Sequence changes in a minibinder against Bacteroides GldH

The target was the gliding motility lipoprotein GldH from Bacteroides.

Target sequence: MKNQPKNKTSLLKSLILLFIASLYTACDEQTVYHSFQSLPTEGWQRNDTLFFNVSVADSATLYNVSVEVRNRNNYPYQNLPLLIYYDSPEVPNIKRDTLELRLADNAGIWLGDGWGGLYQSTLPAGFIRIGKAGEYRFKIIHLLPDEVLPGINDVGIKLKR

Starting binder sequence: SNYNYDPKSEEEAFEFMKEQYEKVKEKGPDIAFDEFVEKLKRYGVEFTEEELAQVAFAMRILEGATDEEFEKAFKKAWAAL

Here is the predicted structure of the unmutated complex.
């Protein structure tokens, strides 16, 4: 059924109001932080902690945490065990979780979304209740025995409200 | 005088909206808002006080927006016309 507005509104005004409405939906994205750290070509050293500095503006809010990994074809294992923990403005080294990311199935097929020789996998890491606004530092290390772990290109963290 | 300004194409509409977005980036949201309101008066486009408040808020959103977010919002708006 054709819509005919009662008052003739210029196309320009309609465009502007629709654009404003569309901006509000774009700003409804709940992502507070999303960033990757690239690992050296020679590999990820066992004692190399990846740091992610997250500014949080709102207290008493529940945040969804996800860890993301991009692996190359030369990654030698099926799984990637990670330790994730963080510093709050008040207390260091909170919520030390061990995460097991499965990168390949039993046949050796990469499970991540493939593009350009990289495969991206996402693991939900749980919820974090933020009690105080401020700067939070997330820290990630690998838990494999390799002194230098090959085949991991990027590691990222995403926080969503 | 030409009180019936309507963009004739998606490209013309995009360029008009992009001009406003660039003005926010260059001059900030307050100056961009004031100049936008003056342009609307010249075009004979009337906004209520509430609608103008939404425009002012949108200018603040645009200050922090990426080019991709701006383009996505424009394409959604154009598709809804």

All complex structures were computed, and effects on binding were estimated from those models rather than measured.

In trial 1, the binder was changed from I to K at position 61, in helix 3, and predicted binding stayed about the same. Lysine lay against target L23, Y24 and C27 just as isoleucine had, suggesting that its long carbon stem could replace a hydrophobic side chain. The starting design remained the template, the best design so far.

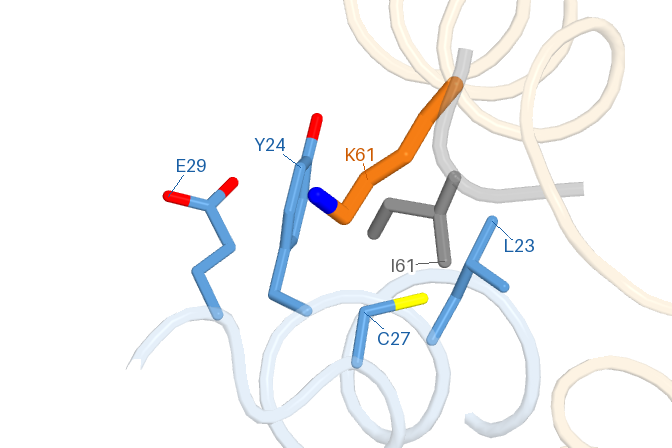
I to K at position 61, with the old side chain gray, the new one orange, and target L23, Y24, C27 and E29 blue. The close-ups each come from a single predicted structure, whose polar contacts are dashed; some don't hold up in repeat predictions, and the text doesn't count them.

Trial 2, A to I at position 53 in helix 3, also made little predicted difference. Alanine had no consistent partner, whereas isoleucine reached target L118. Binder F33 and A56 also met target W115, and binder F57 met target R70. The added contacts brought no clear benefit, and the change was not kept.

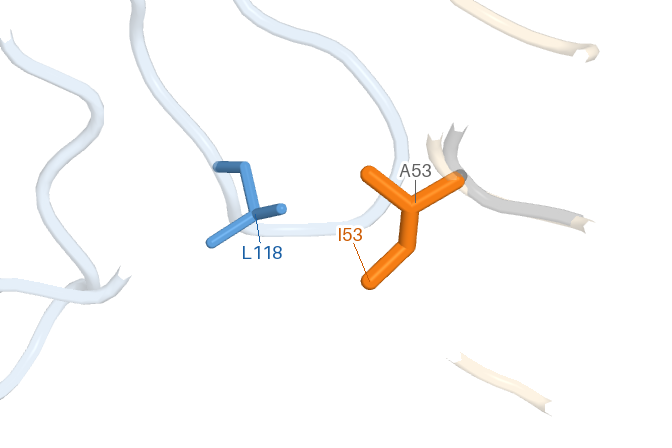
A to I at position 53 beside target L118, with the old binder overlaid on the new pose.

Trial 3 changed A to Y at position 56, in helix 3, and was predicted to bind better. Where alanine had made no regular contact, tyrosine rested against target G114 and W115. Binder F33 and L52 also engaged that tryptophan, and binder F57 reached target R70. The large ring probably bridged a gap that a methyl group could not span. This design became the template.

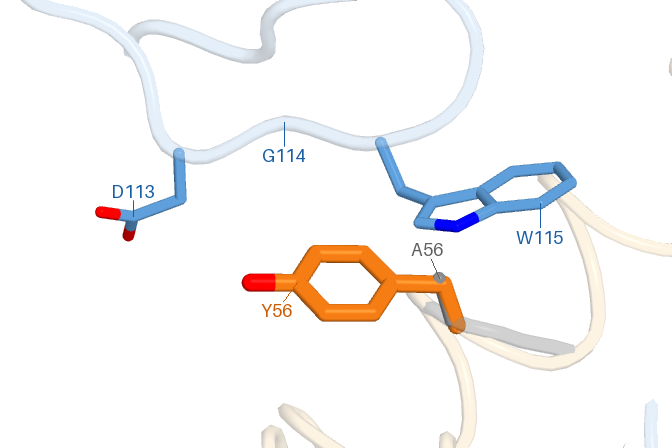
A to Y at position 56 near target D113, G114 and W115, with the old binder overlaid on the new pose.

Trial 4 combined D to Y at position 6, in the N-terminal loop, with F to I at position 33, in helix 2, and was predicted to bind about as well as the template. Aspartate had hydrogen-bonded to the backbone of target L11 and L12, residues that tyrosine only grazed. Isoleucine preserved the contact with target W115, while binder F47 and E51 lost target L17. These losses appeared tolerable, but neither change was retained.

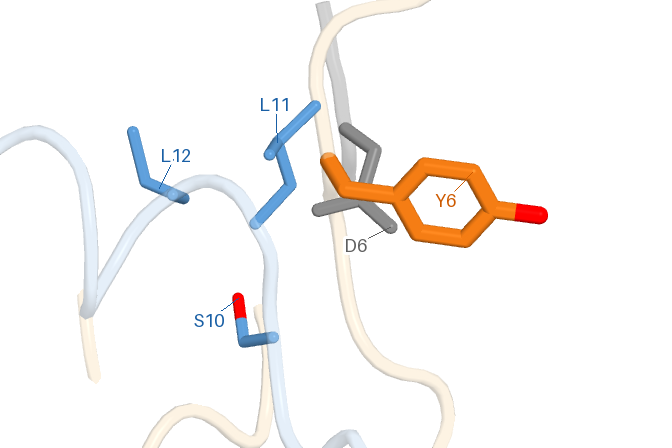
D to Y at position 6 near target S10, L11 and L12.

In trial 5, E to D at loop position 46 left predicted binding essentially unchanged. Both residues hydrogen-bonded to target K13 through their own backbone, which probably made side-chain length unimportant. The template was kept.

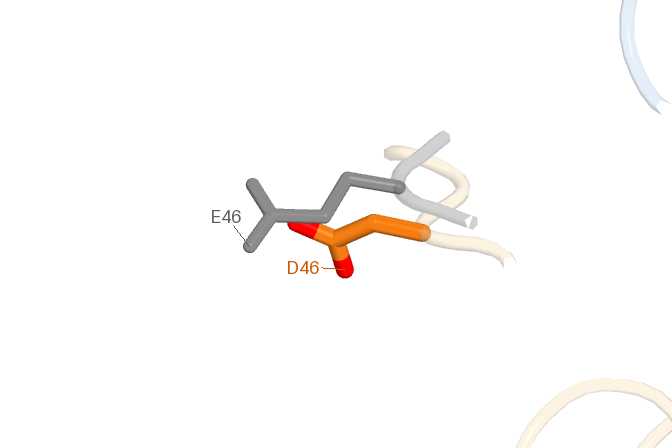
E to D at position 46, with no target residue near enough to show.

Trial 6 paired D to E at position 6 with L to I at position 52, in helix 3, and gave a comparable predicted binder. Glutamate still touched target L11 but lacked aspartate's hydrogen bonds to the target backbone, and isoleucine lost leucine's contact with target W115. Binder V55 parted from target I20, while binder Y56 gained target D113, perhaps in partial compensation. Both changes were set aside.

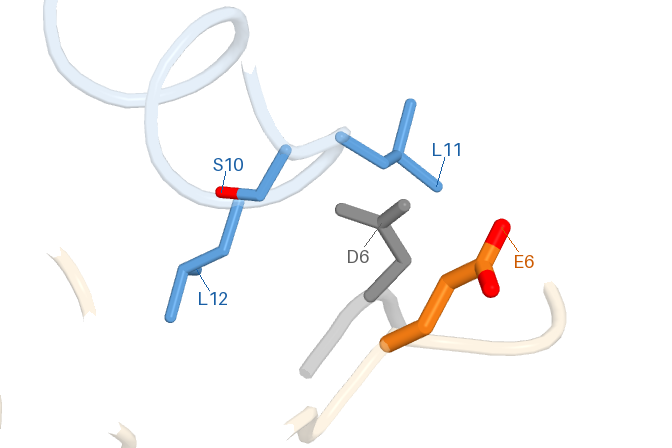
D to E at position 6 near target S10, L11 and L12.

Trial 7, Q to V at position 54 in helix 3, was predicted to diminish binding. Valine kept glutamine's contact with target I20 but could not replace its hydrogen bond to target R70. Binder F57 also lost that arginine, and binder E51 lost target L17. These losses apparently outweighed the removal of a close approach between two acids, binder E69 and target D28. The template kept its glutamine.

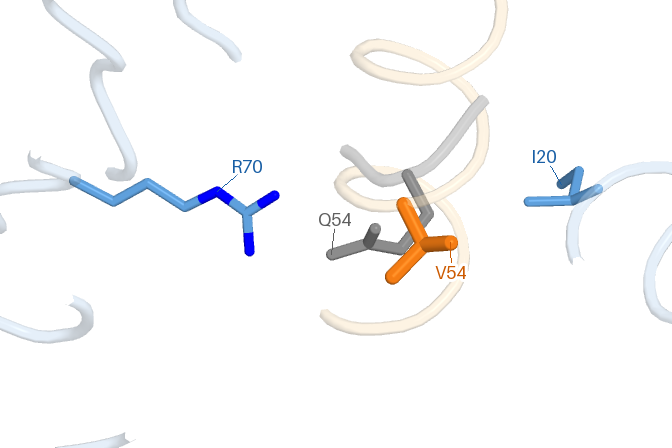
Q to V at position 54 beside target I20 and R70.

Trial 8 introduced L to D at position 52 and A to D at position 58, both in helix 3, and the design was predicted to bind far worse. Leucine had lain against target W115 and alanine against target I20. The new complex could not be modelled reliably, so its contacts were unknown. Burying carboxylates against hydrophobic groups was a plausible cause, although the two effects could not be separated. The pair was discarded.

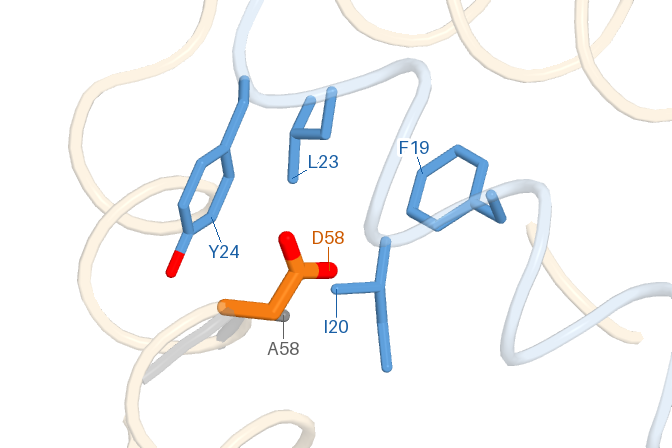
A to D at position 58, shown with target F19, I20, L23 and Y24.

Trial 9 changed E to F at position 50, in helix 3, and F to V at position 70, in helix 4, yielding a poorer predicted binder. Position 50 had no regular target partner before or after. Valine still touched target F19 but may have covered it less fully than phenylalanine, and binder D6 lost its hydrogen bond to the backbone of target L11. Neither change was tested alone or carried forward.

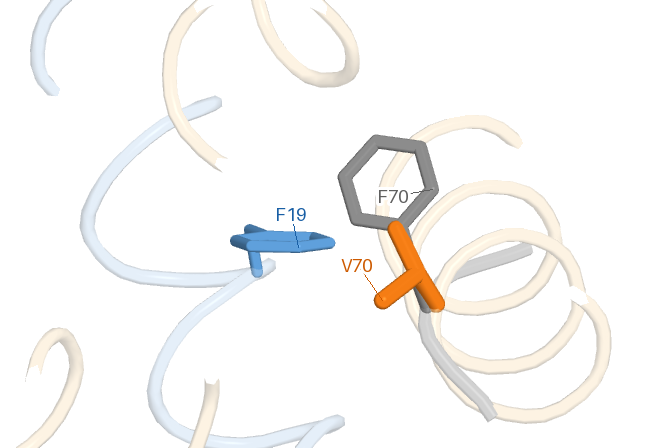
F to V at position 70 beside target F19.

In trial 10, F to W at position 16, in helix 1, had no appreciable effect on predicted binding. The larger ring kept target L12 and added target I16, while binder D6 lost its hydrogen bond to the backbone of target L12. Gain and loss may have cancelled, and the template stood.

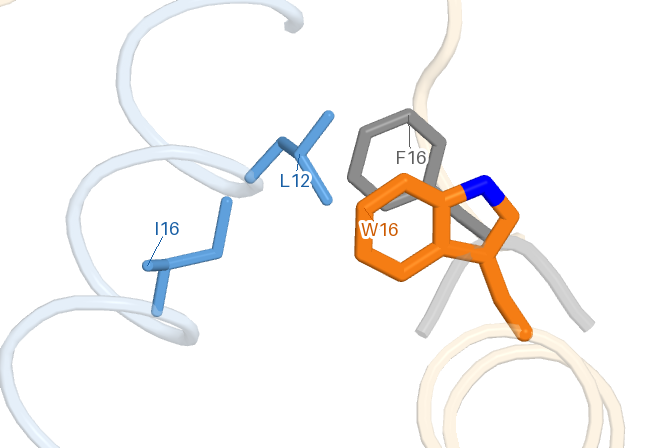
F to W at position 16 beside target L12 and I16.

Trial 11, with L to M at position 62 in helix 3 and F to K at position 74 in helix 4, was predicted to bind worse. Leucine had contacted target F19 and L23, and phenylalanine target L15 and F19. The variant's placement was too uncertain to assign contacts. A charge on this nonpolar face was a likely liability, though methionine may also have contributed. Both changes were dropped.

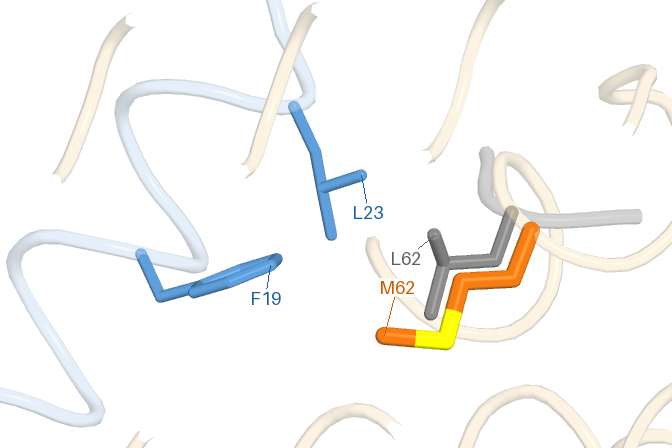
L to M at position 62, shown with target F19 and L23.

In trial 12, E to A at position 69, in helix 4, was predicted to boost binding. Glutamate had placed its negative charge close to target D28, whereas alanine only brushed target A26 and D28. The benefit therefore seemed to come from relieving repulsion. The change joined Y56 in the template.

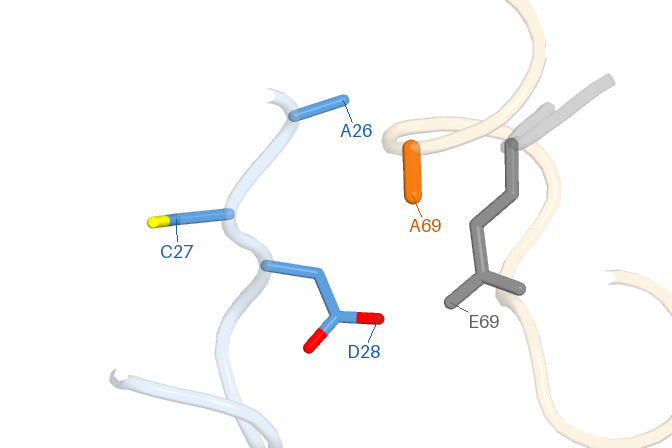
E to A at position 69 near target A26, C27 and D28.

Trial 13 combined A to I at position 53 with I to K at position 61 and produced a far better predicted binder. Alanine had only skimmed target W115 and L118, while isoleucine settled against both and against target G116. Lysine preserved the contacts with target L23 and Y24 and hydrogen-bonded to target H34, which isoleucine had merely touched. Binder Q54 lost target I20. Each change alone had been neutral in the starting design, so the gain may have depended on their pairing or on the Y56 and A69 now in the binder. Both entered the template.

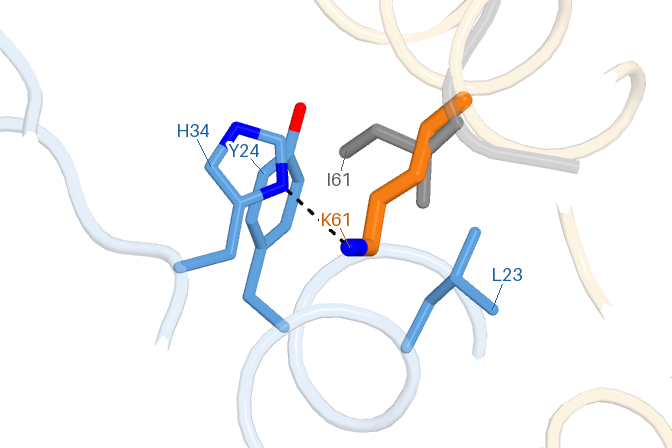
I to K at position 61 beside target L23, Y24 and H34.

Trial 14 changed F to Y at position 14, in helix 1, and K to N at position 61, and was predicted to bind worse. Neither residue at position 14 engaged the target consistently. Asparagine scarcely reached target L23, Y24 and H34 and lost lysine's hydrogen bond, suggesting that it was too short. Binder F16 gained target I16, but the template was retained.

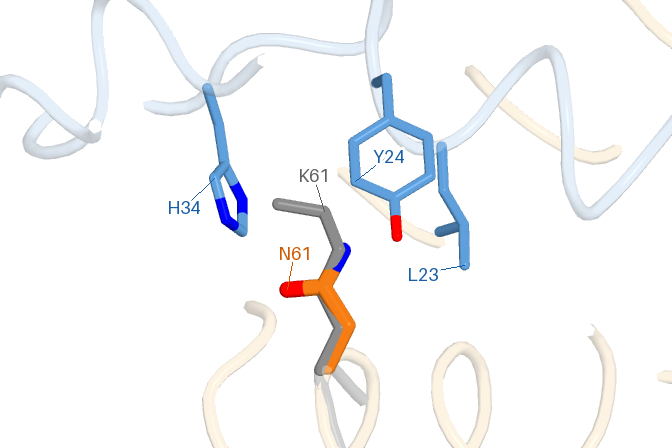
K to N at position 61 near target L23, Y24 and H34.

In trial 15, I to V at position 31, in helix 2, and Y to A at position 56 were together predicted to diminish binding sharply. Position 31 had no consistent contact either way. Alanine kept target W115 but lost target G114. Binder L52 and I53 also lost the tryptophan, and the latter lost target G116, although binder K61 gained target C27. As in trial 3, tyrosine appeared to support its neighbours' packing. The changes were not adopted.

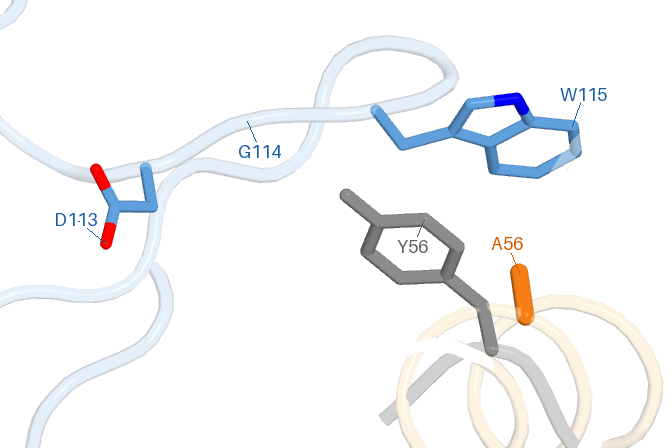
Y to A at position 56 near target D113, G114 and W115.

Trial 16 paired G to D at position 64, in helix 3, with K to Q at position 76, in helix 4, and was predicted to bind better. Glycine had lacked a partner, whereas aspartate came just within reach of target K158. Glutamine kept a hydrogen bond to target T25 but gave up lysine's bond to that residue's backbone and its contact with target S22. Attraction to the target lysine may have helped, but the contacts did not clearly explain the gain. The pair was carried into the template.

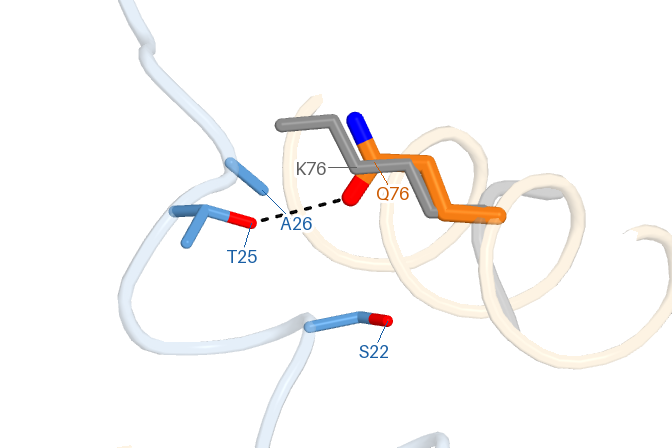
K to Q at position 76 near target S22, T25 and A26.

Trial 17, F to E at position 16 with F to Y at position 36 in helix 2, was predicted to bind much like the template. Glutamate retained only a glancing contact with target L12, while tyrosine lay against target I16 as phenylalanine had. A new hydrogen bond from binder K72 to the backbone of target C27 may have offset the reduced packing. Neither change was kept.

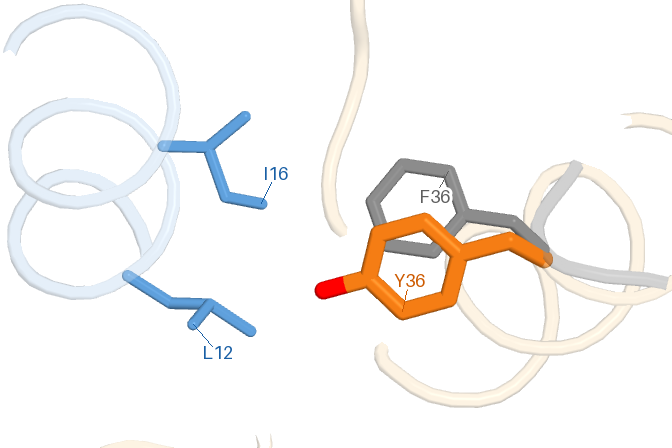
F to Y at position 36 near target L12 and I16.

Trial 18 changed Y to H at position 56 and gave a much poorer predicted binder. In the template, tyrosine lay against target G114 and W115 and hydrogen-bonded to the glycine's backbone. Histidine held no consistent contact, and binder T66 lost target D28. The smaller, more polar ring probably could not match tyrosine's reach or packing, and the change was rejected.

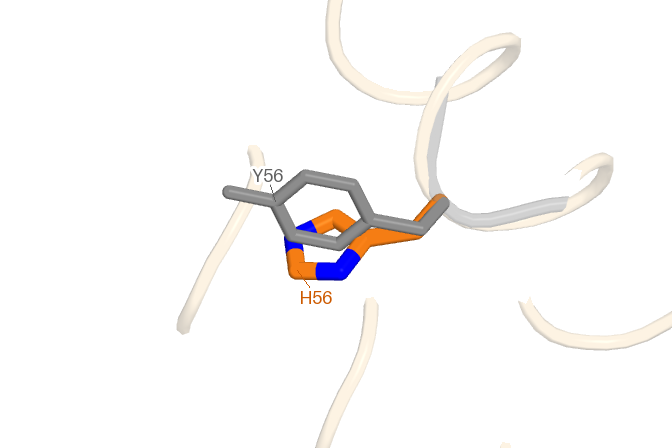
Y to H at position 56, with the old binder overlaid on the new pose and no target residue near enough to show.

The best design overall came from trial 16 and was predicted to bind far better than the start. It carried A to I at position 53, A to Y at position 56, I to K at position 61, G to D at position 64, E to A at position 69 and K to Q at position 76.

Final binder sequence: SNYNYDPKSEEEAFEFMKEQYEKVKEKGPDIAFDEFVEKLKRYGVEFTEEELIQVYFAMRKLEDATDEAFEKAFKQAWAAL

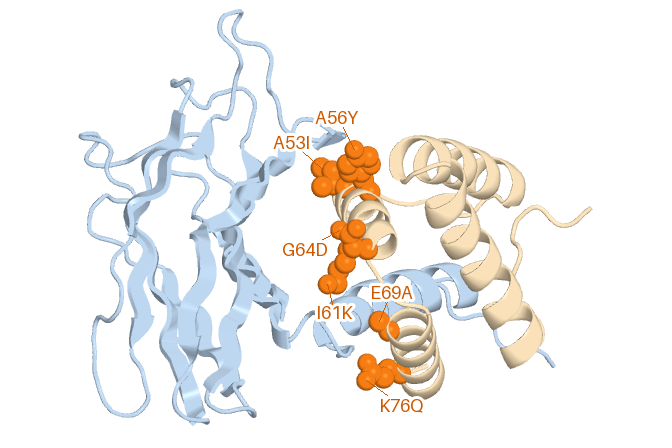
The final complex, with the target pale blue, the binder pale orange and side chains that differ from the start as orange spheres.

Overall, the predictions favored a hydrophobic lining for the target helix spanning L11 to T25. Binder M17, F36, F47, L62, F70, F74 and L81 supplied large nonpolar side chains, with small alanines at positions 58, 73 and 77, and binder E51 formed a salt bridge with target K13. They also favored a second patch around target G114 and W115, with tyrosine at binder position 56 supported by F33, L52 and I53. Among polar residues, the preferred binder had lysine at position 61 reaching target H34, R60 paired with target D113, and glutamine at position 54. A small neutral residue suited position 69, while binder D64 and Q76 were favored as a pair. Positions 6, 16 and 46 tolerated the replacements tried.

The predictions argued against a smaller side chain at position 56, valine at position 54 and an acid at position 69 beside target D28. On the less direct evidence of paired changes, they also disfavored charges at positions 52, 58 and 74 and shorter side chains at positions 61 and 70.